User: The target is a BRCT domain-containing protein from Bacillaceae: MKENHSIAGKNFVITGRLSKTRREVASEIIANGGNMMGAVTAKTDYLIIGQRFGNTKTSAAFRHGTYTITEDELYKMIEKEY

The starting binder is a nanobody: QVQLQESGGGSVQAGGSLRLSCVASGSTSSILSTDWYRQAPGKQRELVAGINYLGYTYYGDFVKGRFTISRDNAKNTVYLQMDSLKPEDTAVYYCAALTLLPSRRLTYYWGHGTQVTVSS

How does it sit?

Expert: Numbering each chain sequentially, CDR2 covers the target's Q51–N55 stretch, and framework Y37 and L47 meet target N55. CDR3 lies across the target's helical T58, A61 and F62 and pairs backbones with strand residue T68. All structures and binding effects here are computed estimates, untested by experiment.

User: Binder Y108, in CDR3, rests on target F62. Is Y108V predicted to lose or gain affinity?

Expert: It loses predicted affinity. Valine still reaches F62, but probably covers less of the ring.

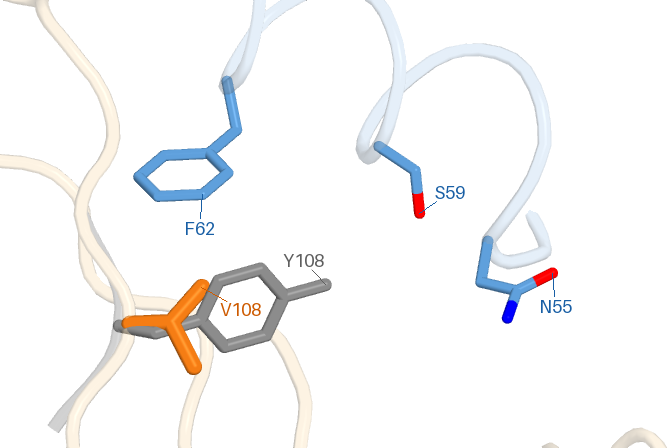
Y108V beside target F62, with the old side chain gray, the new orange and target residues blue. Here and below, any dashes link polar atoms that lie close in one sampled model; a bond that most other predictions lack is treated as absent in the text.

User: CDR2's N52 hydrogen-bonds to target F53's backbone. In CDR3, R104 bonds to target T68 and salt-bridges E73, while R105 meets G65 and Y67. Is N52T, R104F, R105K modelled as worse than the running best?

Expert: No, better, so all three carry forward. T52 touches F53 without the bond, F104 keeps the backbone pairing but loses the salt bridge, and K105 retains arginine's contacts. The contacts don't explain the gain.

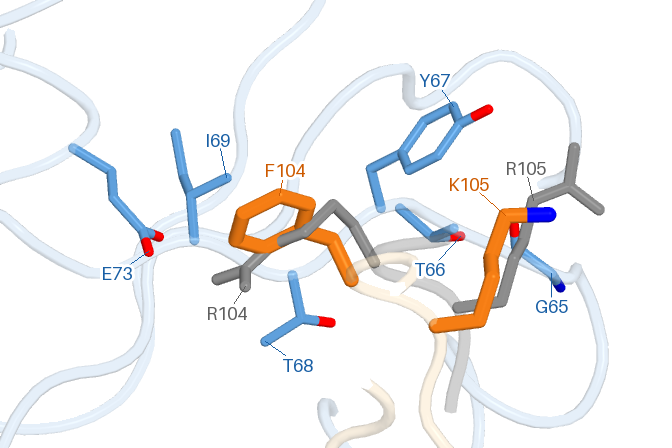
R104F and R105K near target G65, Y67, T68 and E73.

User: CDR2's Y58 lies against target G54 and N55, F104 against E73, and K105 against Y67. Would Y58F, F104G, K105R give a stronger or weaker predicted binder?

Expert: Weaker. F58 keeps its contacts and R105 adds a bond to target Y67, but G104 loses E73. Glycine may loosen the loop, though it isn't tested alone.

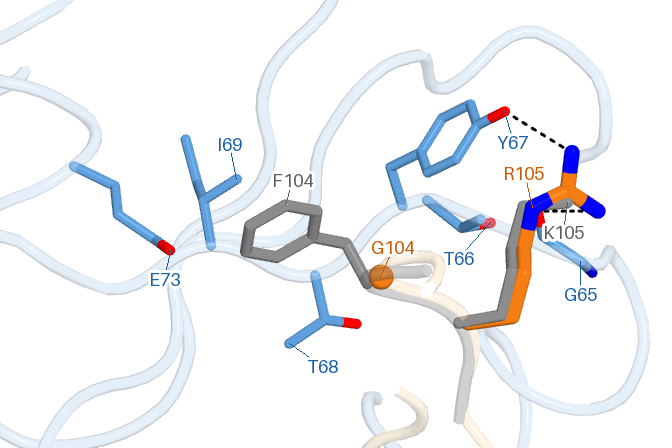
K105R and F104G near target Y67, T68 and E73.

User: CDR2's Y53 only grazes target F53. Does Y53K lose or gain predicted affinity?

Expert: It gains, and joins the running best. Lysine makes no lasting target contact, so the reason is unclear.

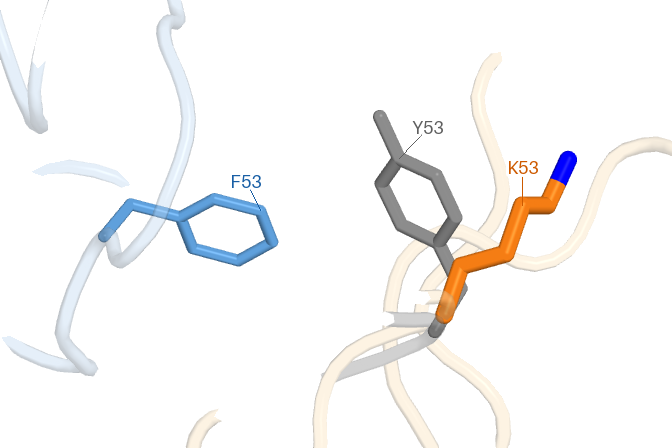
Y53K beside target F53.

User: CDR3's L106 nestles among target T58, F62 and T68. Is L106I predicted to bind worse?

Expert: Yes, far worse. Isoleucine keeps those neighbours and adds A61, but its branch beside the backbone may fit this spot poorly.

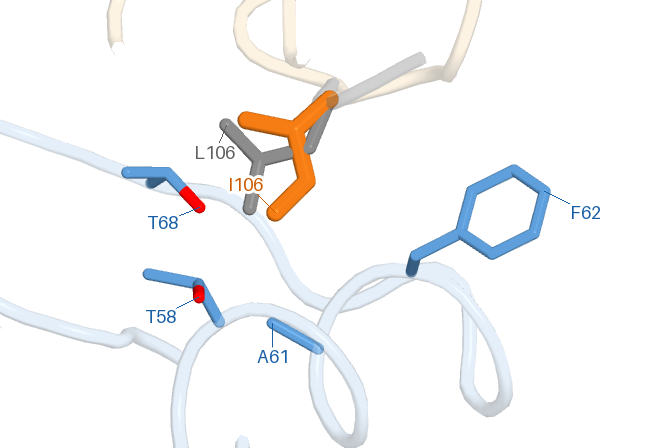
L106I among target T58, A61, F62 and T68.

User: Binder Y58, F104 and Y108 touch target N55, E73 and F62, respectively. Is Y58N, F104V, Y108F stronger or weaker in the model?

Expert: Much weaker, with no reliable placement on the target. Removing two rings may cost too much packing, but the changes can't be separated.

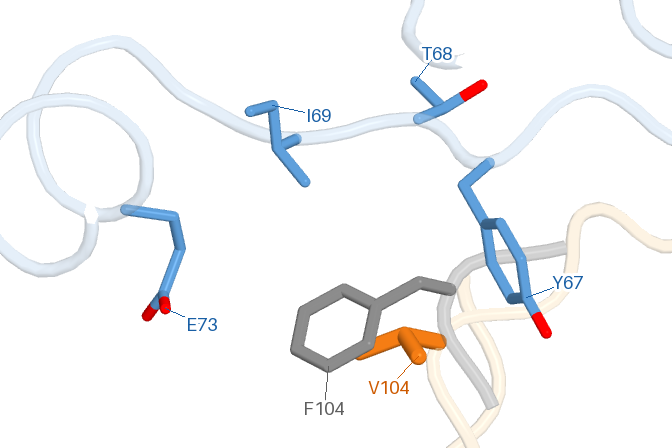
F104V overlaid on the earlier pose, near target T68 and E73.

User: CDR3's S103 brushes target Y67, and L106 touches T58, F62 and T68. Does S103L, L106N lose or gain modelled affinity?

Expert: It loses heavily, and docking becomes uncertain. Polar asparagine plausibly suits leucine's greasy site badly, though S103L may contribute.

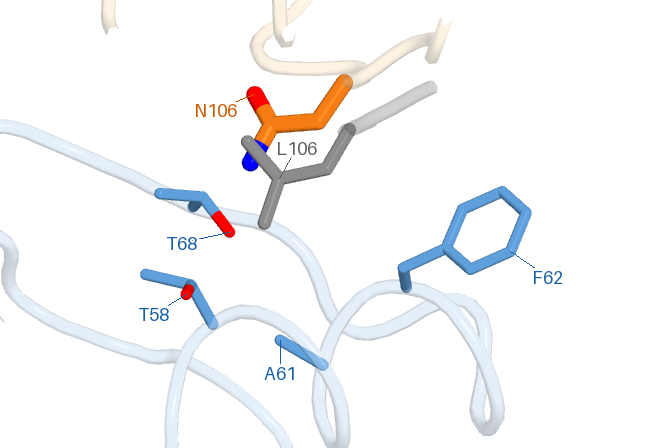
L106N overlaid on the earlier pose, near target T58, F62 and T68.

User: CDR2's Y56 spans target R52 and F53. Is Y56I expected to bind worse?

Expert: Yes, far worse. Isoleucine holds only R52, and binder S33, L47 and Y58 each lose a contact. The flat ring probably helps seat this whole region.

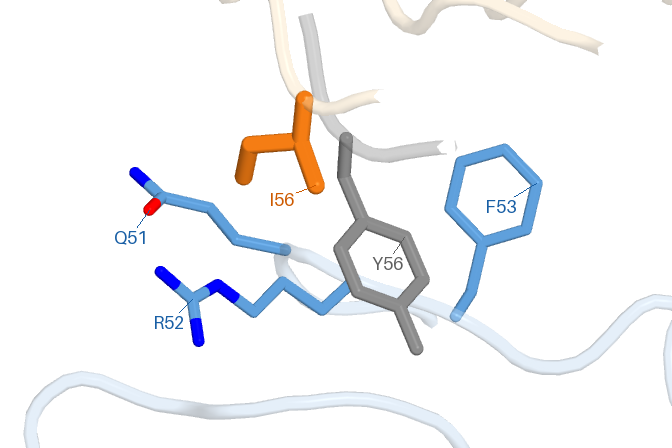
Y56I beside target R52 and F53.

User: CDR1's S33 and CDR2's T52 both touch target F53. Would S33G, T52I be predicted stronger or weaker?

Expert: Much weaker. I52 adds target R52 and new contacts form elsewhere, but binder G33 and Y56 lose F53. The packing around that ring seems disturbed.

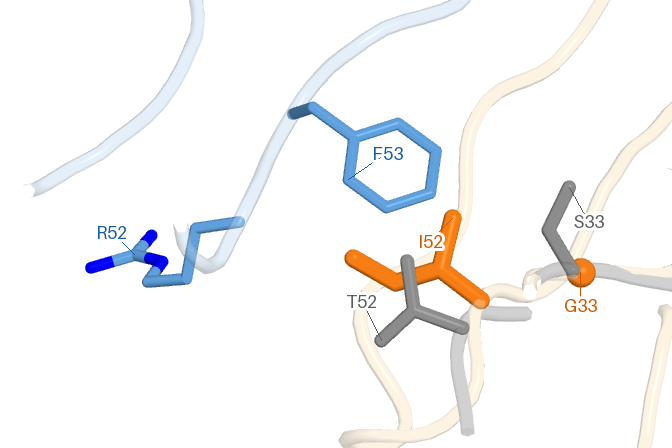
T52I and S33G near target R52 and F53.

User: Binder T52 touches target F53, and F104 touches E73. Does reverting both, T52N and F104R, lose or gain predicted affinity?

Expert: It loses. The F53 hydrogen bond and E73 salt bridge return, while binder S33 loses F53. Extra polar bonds may not repay the cost of shedding water.

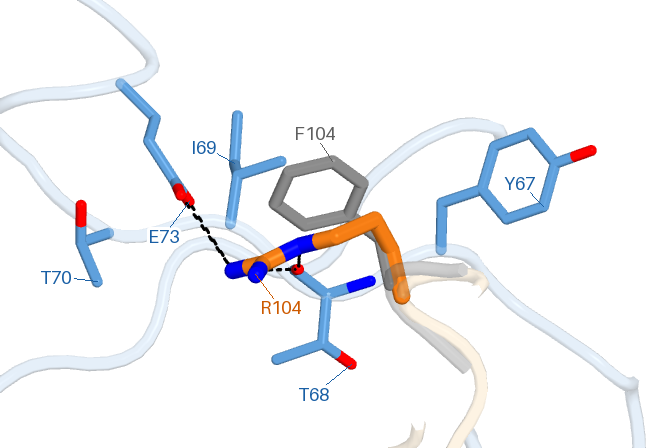
F104R near target Y67, T68 and E73.

User: Binder Y58 meets target G54 and N55, while CDR3's L100 and L106 share T68. Is Y58T, L100D, L106N modelled as worse?

Expert: Yes, far worse, without a dependable binding mode. Three large side chains become smaller and more polar, probably stripping away hydrophobic packing.

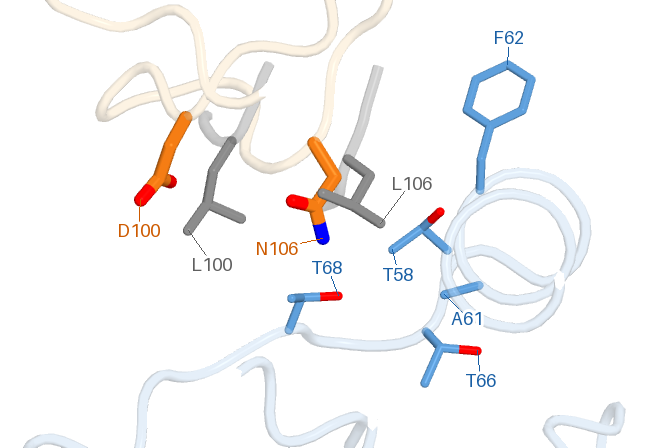
L106N and L100D overlaid on the earlier pose, near target F62 and T68.

User: Binder F104 leans on target E73, and Y108 on F62. Is F104Y, Y108L a stronger or weaker predicted binder?

Expert: Much weaker, although Y104 adds a bond to E73 and L108 still touches F62. The earlier valine result makes the lost ring at 108 the likelier cause.

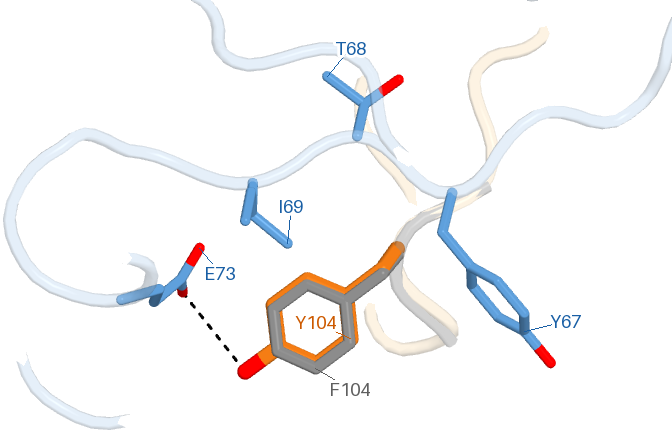
F104Y near target T68 and E73.

User: CDR1's T34 has no regular target partner, while T52 touches F53 and F104 touches E73. Does T34M, T52N, F104R lose or gain computed affinity?

Expert: It loses heavily, more than the two reversions alone. Their polar bonds reappear and M34 stays off the target, so methionine may disturb the nanobody's own packing.

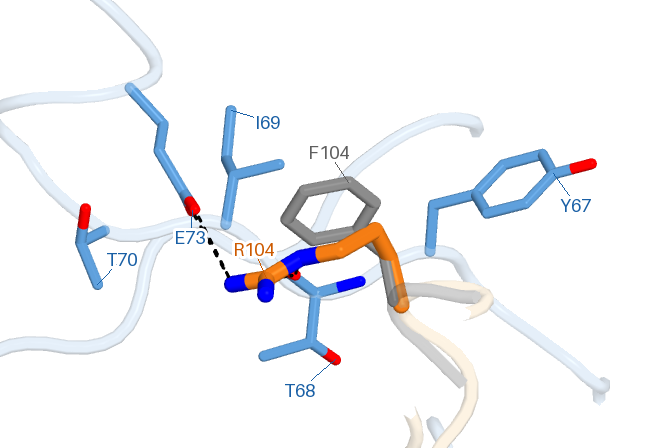
F104R beside target Y67, T68 and E73.

User: CDR1's L32 skims target I49 and F53, CDR2's L54 touches Q51, and L106 sits by F62. Is L32I, L54Y, L106Y predicted to be worse?

Expert: Yes, far worse, and no convincing complex emerges. Tyrosine may overfill the site at 106, but it isn't isolated.

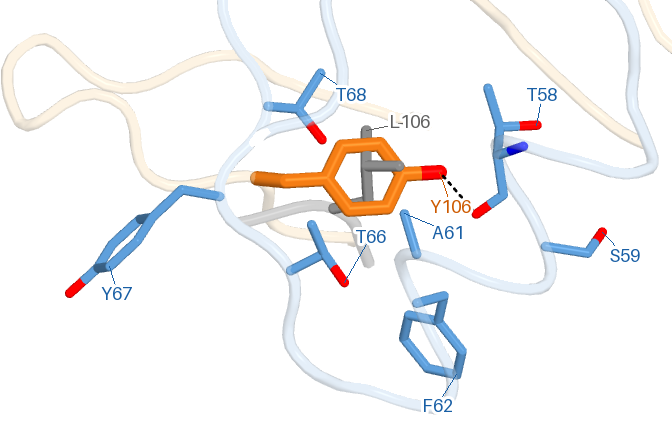
L106Y near target T58, F62 and T68.

User: Binder Y58 covers target G54 and N55, and L106 meets T58, F62 and T68. Would Y58S, L106I be modelled as stronger or weaker?

Expert: Much weaker. I106, already costly alone, again adds A61. S58 scarcely reaches target N55, and binder Y37 and L47 lose it, suggesting the tyrosine supports that patch.

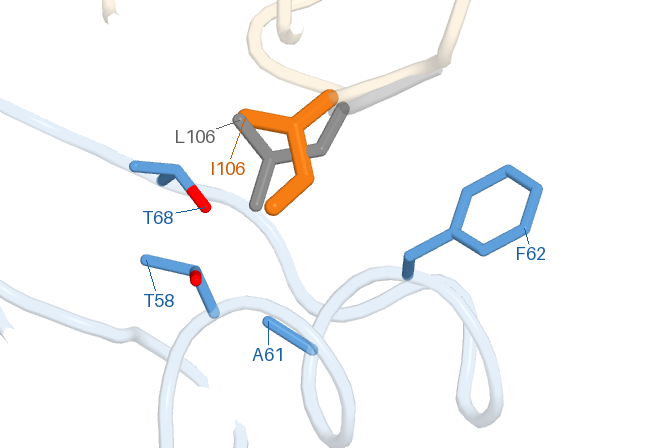
L106I beside target T58, A61, F62 and T68.

User: Binder Y56 and Y58 line target R52–N55, and S103 brushes Y67. Does Y56W, Y58N, S103P lose or gain predicted affinity?

Expert: It loses greatly, leaving the placement uncertain. Replacing both tyrosines could spoil CDR2's fit, and proline could strain CDR3.

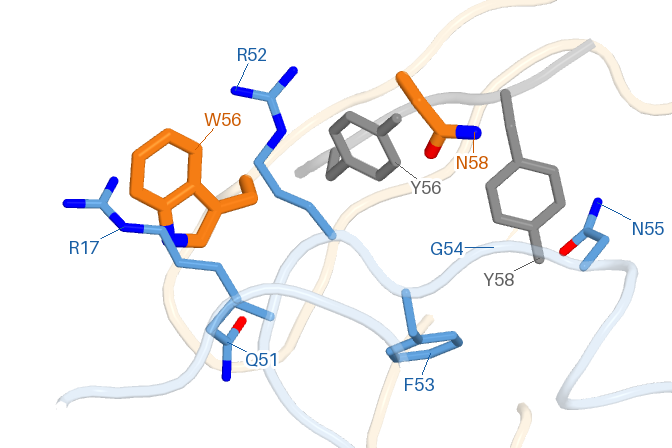
Y56W and Y58N near target R52, F53, G54 and N55.

User: Binder L54 touches target Q51, and F104 touches T68 and E73. Is L54D, F104R expected to bind worse?

Expert: No, better, and both carry forward. D54 keeps Q51 and bonds to target R52's backbone, while R104 regains the salt bridge and another T68 bond. Aspartate plausibly suits the nearby positive R52, though neither change is isolated.

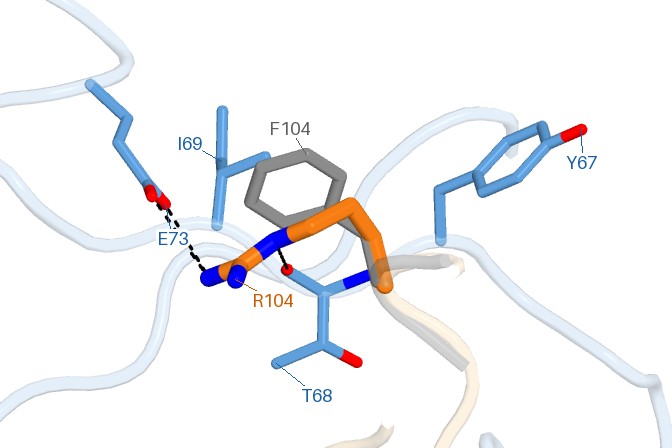
F104R alongside target T68 and E73.

User: Binder R104 now bonds to target T68 and E73. Would R104Y be predicted stronger or weaker?

Expert: Neither; it's comparable, so arginine stays. Tyrosine keeps the backbone pairing and rests against E73. The salt bridge thus seems dispensable, hinting that D54 drives the previous gain.

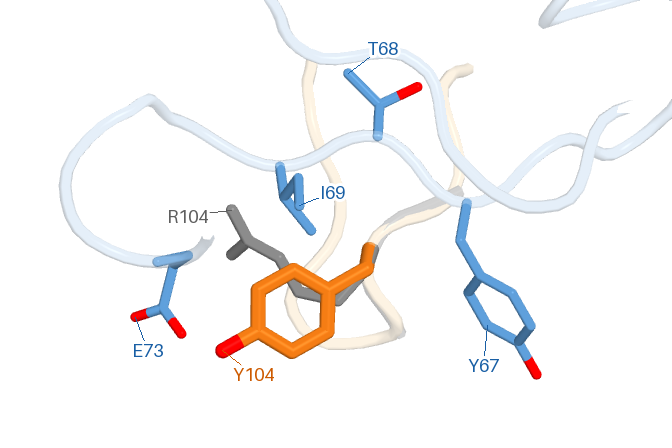
R104Y near target T68 and E73.

User: Binder T52, D54 and Y56 grip target Q51–F53. Does T52S, D54G, Y56V lose or gain modelled affinity?

Expert: It loses. S52 bonds to target F53, G54 bonds to R52, and V56 touches both, but Q51 is released and the framework loses N55. Smaller side chains probably support the loop less well.

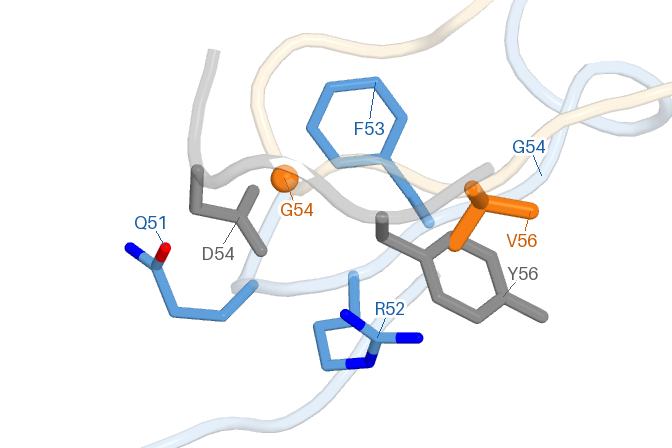
Y56V and D54G near target Q51, R52 and F53.

User: Which design is best overall?

Expert: The one carrying N52T, Y53K, L54D and R105K, predicted to bind far better than the start, with a confidently modelled interface: QVQLQESGGGSVQAGGSLRLSCVASGSTSSILSTDWYRQAPGKQRELVAGITKDGYTYYGDFVKGRFTISRDNAKNTVYLQMDSLKPEDTAVYYCAALTLLPSRKLTYYWGHGTQVTVSS

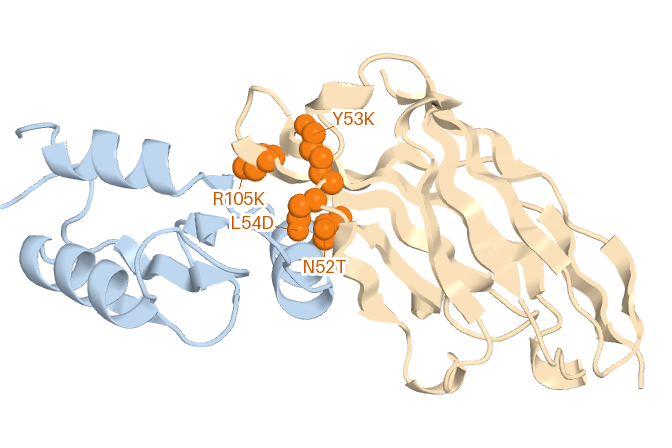
The final complex, target pale blue and binder pale orange, with side chains differing from the start as orange spheres.

User: What does this target want from a binder?

Expert: The predictions favor two anchored patches. Against the target's Q51–N55 stretch, they favor binder Y56 and probably Y58, backed by framework Y37 and L47. Small S33 and T52 beside target F53, and aspartate at 54, also look suitable, though only from combined changes. Lysine beats tyrosine at 53 without making contact.

Around target T58, F62 and T68, they favor leucine at binder 106 and tyrosine at 108. Position 104 pairs backbones with T68 and accepts arginine or an aromatic ring. Avoid trading the rings at 56 and 108 for aliphatic side chains, shrinking 58, or replacing L106, even with isoleucine. Added hydrogen bonds alone don't reliably improve predicted binding.